How does a protein grip a surface crowded with positive charge? This site on the protein component of ribonuclease P is rich in arginine and lysine, with polar groups and a few hydrophobic side chains between them. A binder has to make up for the water it strips from those groups while fitting the shape beneath.

Target sequence: MIRETRLRRREDFQRVLSAGRSKSDSLLILKTAPGSTESSRIGIVTSKKLGCAVVRNRVRRRLREILRKAEIKNSIDAVFIARSSAASVPFAELEASACNLMKRVGLVSS

Starting nanobody: QVQLQESGGGLVQAGGSLRLSCAVSGSLSSNTTMDWYRQAPGKQRELVASLFSNGDTDYADSVKGRFTITRDNAKNTVYLQMNSLKPEDTAVYYCHAEDLDISNGGTIYTYWGQGTQVTVSS

Modelled complex:
């Protein structure tokens, strides 16, 4: 099983943000672009309006947990952008949002 | 400093059309997502439409096919064309921006307009 890795470089973030497919709801924005590696690479961006570093890190951890359980397609670069409301919802609601967006943007099989 | 100002709301009969405008003052990065939200009385604010930095759009199911979000970069203005309006579309409509500044360590700046009332009579 190929495990996704993290998108880390600024230029890779910029490319994904300016290209590909985008979907959103009230909790998250998800953007994708074709990847350059066999493993998919996933970046997570959080707003400072989510709260302090502890709150932002919790949102990242929750999204990483959701991604770990998902069957992510190969060779896609993606960026999740957590809206400020993402910090105040139950895990199940964040999971439903993320899973729905991943399906709609084509990051996972429907 | 970025400010968003909505206009174009009003009273319209069911089946009619309105075009909302959101004038942007100040500078937003090339990685900005522009959104329209709405809030009906007694309900939570809901996302209606998004216009992404690459030109892609996305819509709530309740408005898909009837509403169109566009941008005029020369006028620094975002529009929401609302056709085939229904009484259920009655709400305060808010312009919203999420500006991702990659050069500033990936910081997201969030901006809200003050809202414009749309009332659809039956």
């Amino acid at each position: 099983m190929i495990r996704e890795t993290r998108l880390r470089r600024r230029e890779d973030f910029q490319r994904v943000l300016s290209a590909g497919r985008s979907k959103s709801d009230s909790l998250l924005i998800l953007k994708t672009a074709p990847g350059s590696t066999e493993s998919s690479r996933i970046g997570i961006v959080t707003s400072k309006k989510l709260g302090c570093a502890v709150v932002r890190n919790r949102v990242r951890r929750r999204l990483r947990e959701i991604l770990r359980k998902a069957e992510i397609k190969n060779s896609i670069d993606a960026v999740f952008i957590a809206r400020s409301s993402a910090a105040s919802v139950p895990f199940a609601e964040l999971e439903a949002s993320a899973c729905n967006l991943m399906k709609r943007v084509g990051l996972v099989s429907s | 400093q970025v400010q968003l100002q909505e206009s174009g709301g009003g009273l319209v009969q069911a089946g009619g059309s309105l075009r909302l405008s959101c004038a942007v003052s100040g500078s937003l990065s090339s990685n900005t997502t522009m959104d329209w939200y709405r809030q009906a009385p007694g309900k939570q604010r809901e996302l209606v439409a998004s216009l992404f930095s690459n030109g892609d759009t996305d819509y709530a199911d309740s408005v898909k096919g009837r509403f169109t979000i566009t941008r005029d970069n020369a006028k620094n203005t975002v529009y929401l064309q609302m056709n085939s309006l229904k009484p259920e579309d009655t709400a305060v409509y808010y312009c919203h921006a999420e500006d991702l500044d990659i050069s500033n360590g990936g910081t997201i700046y969030t901006y809200w307009g003050q809202g414009t009332q749309v009332t659809v009579s039956s």

All structures and outcomes here are computed by a structural model, so they are plausible but untested by experiment. Each step mutates the incumbent, the best design so far, and is judged against it. Nanobody residues are numbered sequentially along the chain.

## Step 1: D58K+E98R

The binder's Asp58, in CDR2, forms salt bridges with target Lys23 and Arg104 and a hydrogen bond to the Ser24 backbone. Glu98, in CDR3, pairs with target Arg83. What does reversing both charges do?

Prediction: The variant is a poorer predicted binder, with no reliable pose. Positive side chains probably repel the partners that the acids attracted, though the two mutations cannot be judged separately.

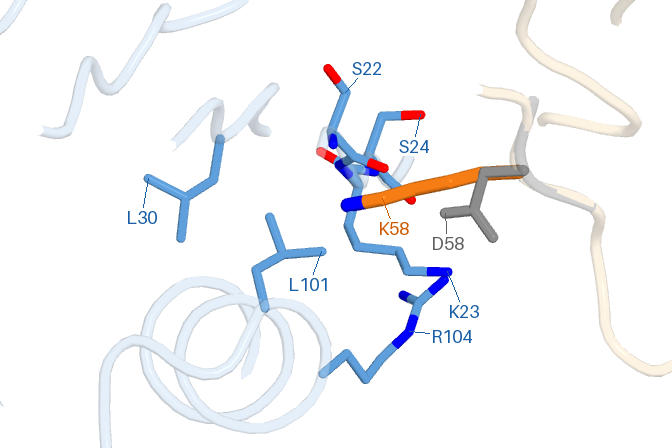
D58K, laid onto the earlier pose near target Lys23, Ser24 and Arg104, with the old side chain gray, the new one orange and target residues blue. These views use one predicted model apiece and draw its polar contacts as dashes; the discussion ignores those that don't recur across predictions.

## Step 2: I108L

Ile108, in CDR3, rests against target Val45, Thr46, Ser47 and Ile81. How does its isomer leucine fare?

Prediction: This is a better predicted binder and becomes the incumbent. The backbone of Leu108 hydrogen-bonds to target Ser47, and Leu100 gains contact with target Ile81, while Ile102 loses its packing against target Arg10. Moving the side chain's branch away from the backbone may let the loop settle more comfortably.

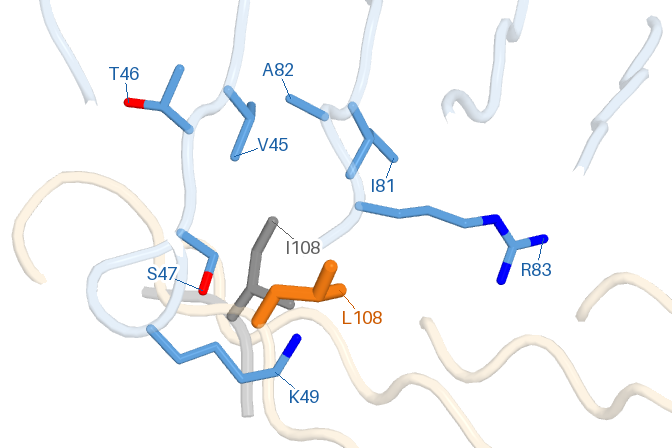
I108L beside target Val45, Thr46, Ser47 and Ile81.

## Step 3: S53N+D56E

In CDR2, Ser53 only grazes target Leu17 and Lys31, and Asp56 just skims target Gly20, Arg21 and Ser22. What happens when both grow longer?

Prediction: The pair yields a better predicted binder and is carried forward. Asn53 hydrogen-bonds to target Lys31 and the Leu17 backbone. Glu56 lies along target Gly20 to Ser22, bonding to the Arg21 and Ser22 backbones and the Ser22 side chain. Framework Leu47 also gains target Ser26. Extra reach plausibly turns near misses into contacts, though either mutation could dominate.

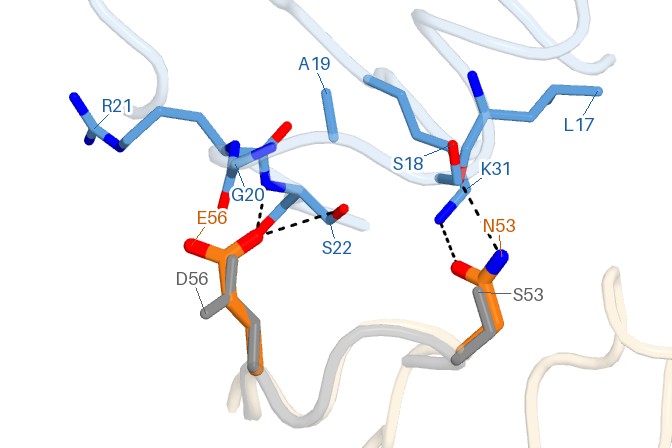
S53N and D56E with target Leu17, Gly20, Arg21, Ser22 and Lys31.

## Step 4: L100R

Leu100, in CDR3, sits against target Leu17, Val45 and Ile81. What is the effect of arginine here?

Prediction: A far poorer predicted binder results, and the model cannot place it with confidence. This hydrophobic patch likely offers nothing to compensate a buried charge.

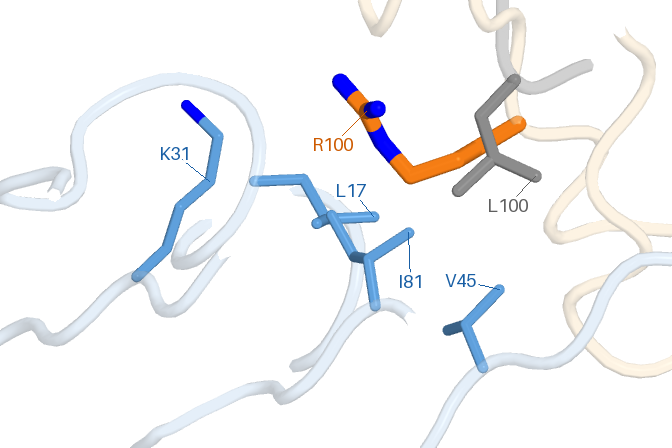
L100R among target Leu17, Lys31, Val45 and Ile81.

## Step 5: F52I+I102L

Phe52, in CDR2, covers target Ser22, Lys23, Ser24 and Ile29, while Ile102, in CDR3, leans on target Arg10 and Gln14. How do other hydrophobic residues compare?

Prediction: They make a much poorer predicted binder with no dependable pose. Isoleucine may be unable to replace the broad, flat ring, but this step cannot apportion the loss.

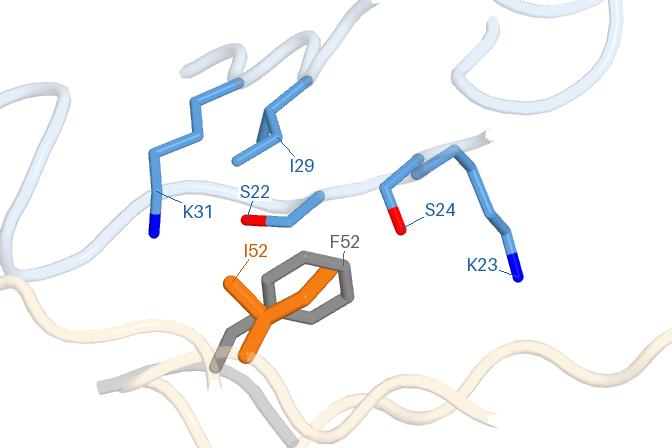
F52I facing target Ser22, Lys23, Ser24 and Ile29.

## Step 6: T33N+Y109I

Thr33, in CDR1, touches target Ile29, and Tyr109, in CDR3, has no lasting target contact. What follows from changing both?

Prediction: The design is a far poorer predicted binder. Asn33 hydrogen-bonds to target Lys31 in place of the Ile29 packing, and Ile109 stays out of contact. Framework Tyr37 gains a bond to target Arg83, but Asn54 and Glu56 lose theirs to the target's Ala19 and Arg21 backbones. The binder may have shifted, or Tyr109 may have supported its loop.

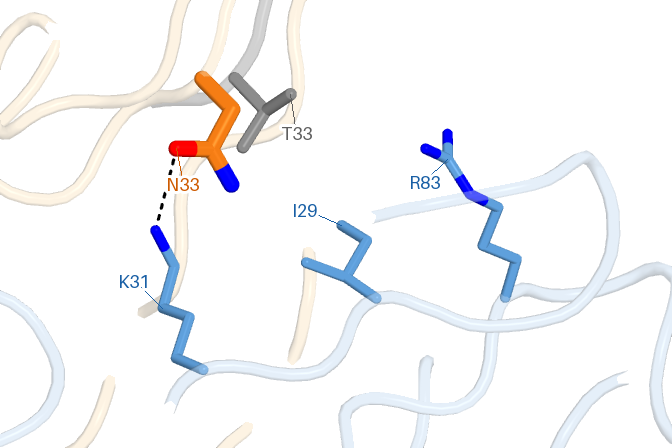
T33N near target Ile29, Lys31 and Arg83.

## Step 7: E56D

Glu56 packs along target Gly20 to Ser22 and hydrogen-bonds to Arg21 and Ser22. What does a return to aspartate do?

Prediction: The reversal gives a poorer predicted binder. Asp56 keeps only a bond to the target's Ser22 backbone. Since the charge is unchanged, glutamate's length probably matters, and likely contributed to the gain in step 3.

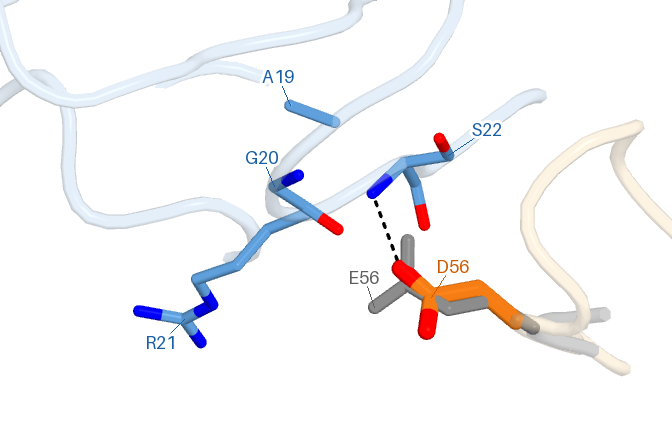
E56D alongside target Gly20, Arg21 and Ser22.

## Step 8: T33R+N53W

Thr33 meets target Ile29, and Asn53 bonds to target Lys31 and the Leu17 backbone. How does the interface respond to two large side chains?

Prediction: This variant is a much poorer predicted binder, and no trustworthy pose emerges. Crowding is a plausible cause at either position, and Arg33 would add positive charge near target Lys31 and Arg83.

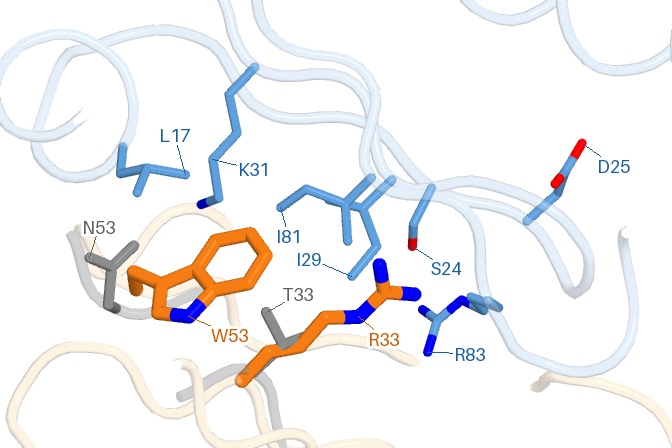
T33R and N53W, laid onto the earlier pose near target Leu17, Ile29, Lys31 and Arg83.

## Step 9: D35I+Y109F

The binder's Asp35 forms a salt bridge with target Arg83, while Tyr109 makes no steady contact. What if both become less polar?

Prediction: The outcome is a far poorer predicted binder whose placement is uncertain. Losing the salt bridge seems a likelier cause than losing the tyrosine hydroxyl, although neither is tested alone.

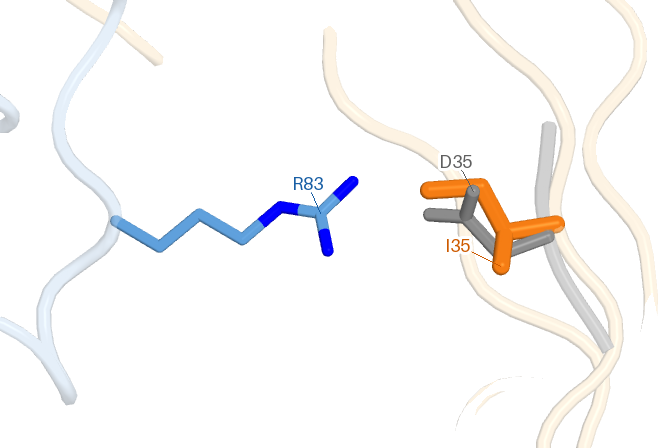
D35I opposite target Arg83.

## Step 10: N31S+I102L

Asn31, in CDR1, only brushes target Leu17 in this incumbent, and Ile102 lies against target Arg10 and Gln14. How do serine and leucine compare?

Prediction: Together they make a poorer predicted binder. Ser31 still just grazes target Leu17, and Leu102 packs against target Phe13, Gln14 and Leu17, leaving Arg10. Phe52 loses target Ile29, which may explain part of the decline. A pose survives with Leu102 here, hinting that F52I did more of the damage in step 5.

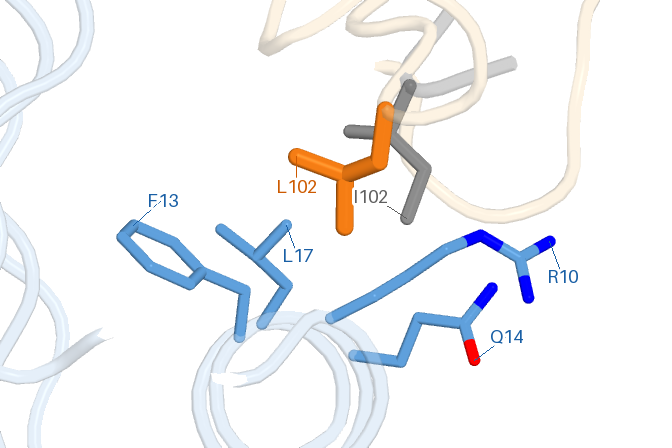
I102L with target Arg10, Phe13, Gln14 and Leu17.

## Step 11: I102E

Ile102 packs against target Arg10 and Gln14. What does an acid do beside that arginine?

Prediction: Glutamate makes a much poorer predicted binder, without a convincing pose. The position probably relies on nonpolar contact with the carbon portions of these side chains, so a nearby positive charge does not guarantee a useful salt bridge.

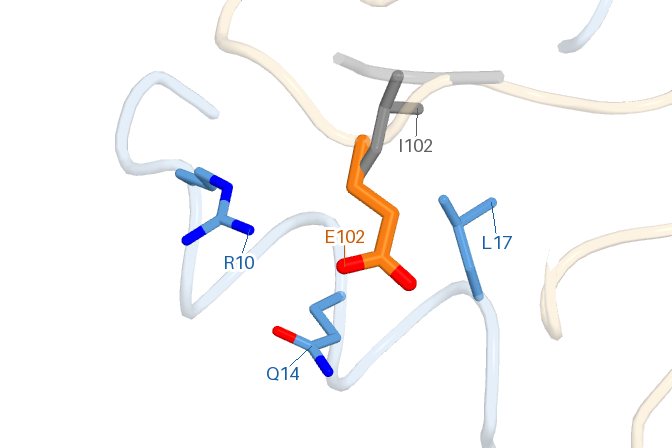
I102E near target Arg10, Gln14 and Leu17.

## Step 12: N53R

Asn53 hydrogen-bonds to target Lys31 and the Leu17 backbone. How does arginine behave in its place?

Prediction: The result is a far poorer predicted binder. Arg53 merely grazes target Ser18. Phe52 loses target Ile29, and Asn54 and Glu56 lose bonds to the target's Ala19 and Arg21 backbones. A long, positive side chain next to target Lys31 probably unsettles much of CDR2.

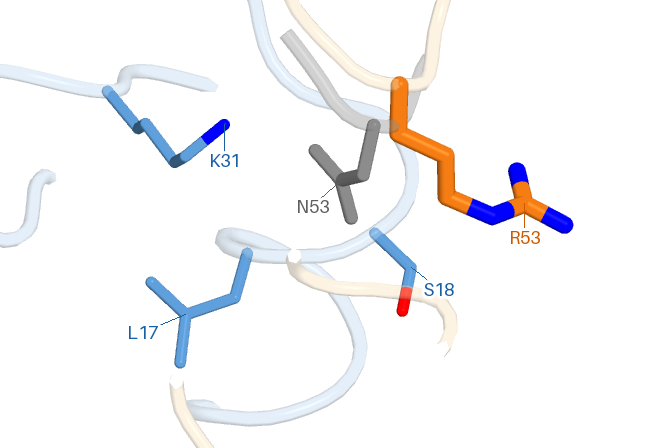
N53R near target Leu17, Ser18 and Lys31.

## Step 13: T32V+G106P

Neither Thr32 in CDR1 nor Gly106 in CDR3 touches the target consistently. What do valine and proline change?

Prediction: They produce a better predicted binder, which takes over as the incumbent. Pro106 packs against target Val45, and Asn31 now rests on target Leu17, while Val32 makes no steady contact. Proline may stiffen CDR3 as well as extend the hydrophobic contact, but an indirect effect of Val32 is also possible.

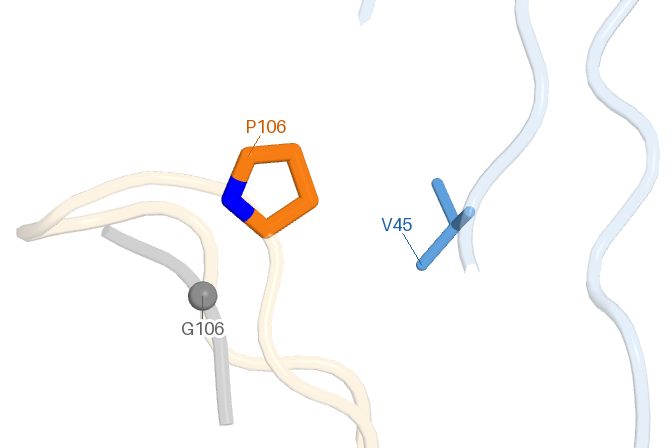
G106P next to target Val45.

## Step 14: N31T

Asn31 now hydrogen-bonds to target Gln14 and packs against Leu17. What happens with threonine?

Prediction: This mutation leaves a much poorer predicted binder. Thr31 has no lasting target contact, and Leu47 loses target Ser26. Like serine, threonine may be too short to stand in for the amide.

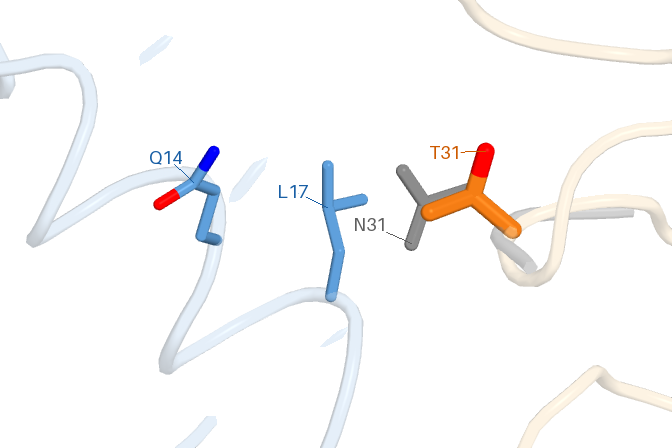
N31T near target Gln14 and Leu17.

## Step 15: L100V

Leu100 contacts target Leu17 and Ile81. What is the effect of the smaller valine?

Prediction: The variant is a comparable predicted binder, so the incumbent stays. Val100 touches target Leu17, Val45 and Ile81, and Leu108 gains a backbone-to-backbone bond with target Thr46. Given the arginine result, hydrophobic character seems to count more here than exact size.

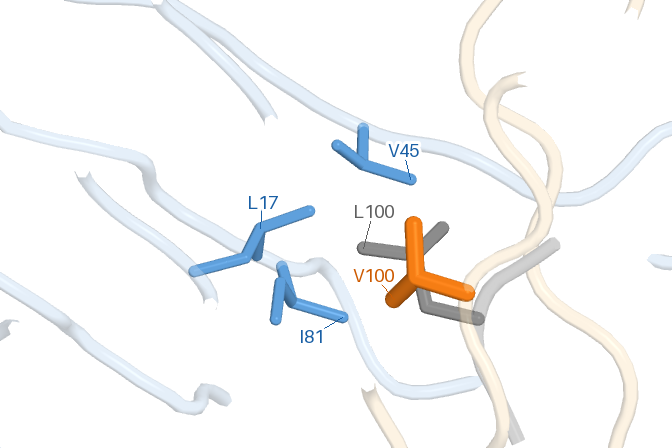
L100V against target Leu17, Val45 and Ile81.

## Step 16: F52M+D58S

Phe52 spans target Ser22, Lys23, Ser24 and Ile29, and Asp58 bonds to target Arg104 and the Ser24 backbone. How do methionine and serine fare?

Prediction: A far poorer predicted binder emerges. Met52 retains only target Ser22 and Lys23, and Ser58 scarcely reaches target Ser24 and Arg104. Asn54 and Glu56 gain contacts with target Ser22, but these apparently cannot offset the combined loss of ring and salt bridge.

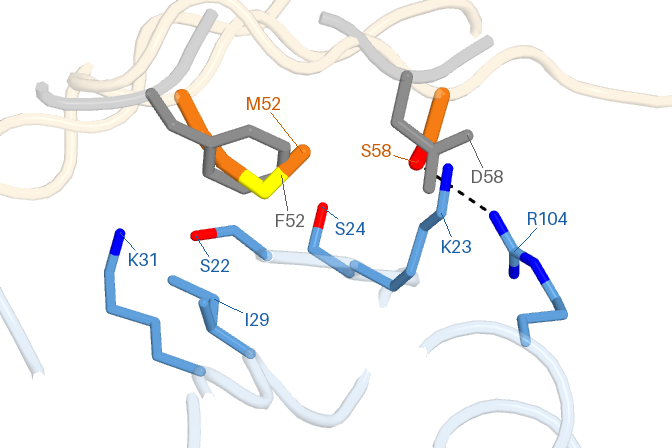
F52M and D58S with target Ser22, Lys23, Ser24, Ile29 and Arg104.

## Step 17: E98N

Glu98 now packs against target Ile29 and Arg83. What does a shorter, neutral side chain do?

Prediction: Asparagine gives a poorer predicted binder. It keeps target Ile29 but loses Arg83, suggesting that length, negative charge or both help even without a steady salt bridge.

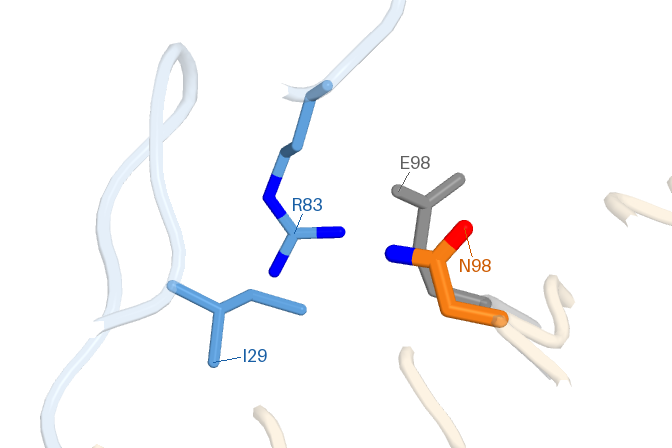
E98N near target Ile29 and Arg83.

## Step 18: L100V+T110E

Leu100 touches target Leu17 and Ile81. Thr110, in CDR3, packs against target Lys49 and bonds to it through its own backbone. How do valine and glutamate work together?

Prediction: The design is about as good a predicted binder as the incumbent, which remains. Val100 and Leu108 behave as in step 15. Glu110 hydrogen-bonds to target Ser47 and Ser84 and packs against Lys49 and Arg83, but the backbone bond to Lys49 is gone. The cost of shedding water from the acid may cancel its new contacts.

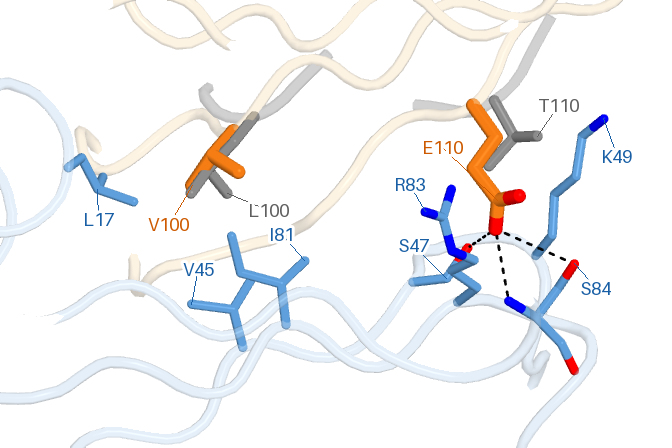
L100V and T110E with target Leu17, Val45, Ser47, Lys49, Ile81, Arg83 and Ser84.

## Step 19: D99L+T110E

Asp99, in CDR3, has no steady target contact, and Thr110 engages target Lys49. What happens when leucine at 99 accompanies glutamate at 110?

Prediction: This combination is a much poorer predicted binder. Leu99 stays off the target, while Glu110 contacts target Ser47, Lys49, Arg83 and Ser84. In CDR1, Asn31 loses target Gln14 and Leu17, and Thr33 loses target Ile29. Since Glu110 was tolerated in step 18, D99L is the likelier cause, perhaps because Asp99 helps organize the loops.

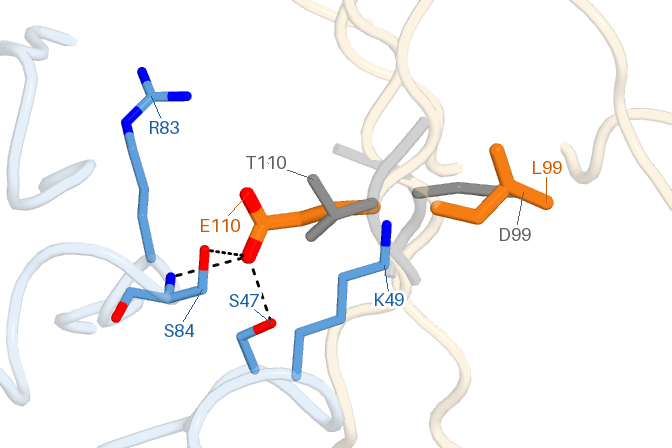
D99L and T110E, with target Ser47, Lys49, Arg83 and Ser84 drawn.

## The final design

The best design is the incumbent from step 13, carrying T32V+S53N+D56E+G106P+I108L. It is a far better predicted binder than the starting nanobody, with a moderately confident modelled interface.

Final sequence: QVQLQESGGGLVQAGGSLRLSCAVSGSLSSNVTMDWYRQAPGKQRELVASLFNNGETDYADSVKGRFTITRDNAKNTVYLQMNSLKPEDTAVYYCHAEDLDISNGPTLYTYWGQGTQVTVSS

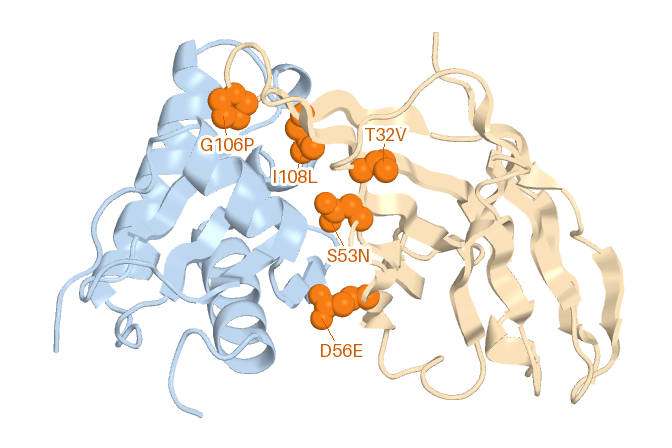
The final complex, with the target pale blue, the binder pale orange and the side chains that differ from the start as orange spheres.

## What does this target want from a binder?

The predictions favor acids at particular places: binder Asp35 and Glu98 by target Arg83, and Asp58 by target Arg104. Among polar contacts, they favor the reach of Glu56 toward target Arg21 and Ser22, Asn53 by target Lys31, and Asn31 by target Gln14.

They also favor hydrophobic cover of target Leu17, Val45 and Ile81, supplied by leucine or valine at binder position 100, Leu108 and probably Pro106. Binder Phe52 and Thr33 over target Ile29, and Ile102 against target Arg10 and Gln14, appear worth keeping. The evidence for positions 33, 35, 52, 58 and 106 comes only from paired mutations.

The predictions argue against adding positive charge at this interface, putting charged residues at binder positions 100 or 102, crowding position 53, and shortening the side chains at 31, 56 or 98. They also suggest caution with residues such as binder Asp99, which may support the interface without touching the target.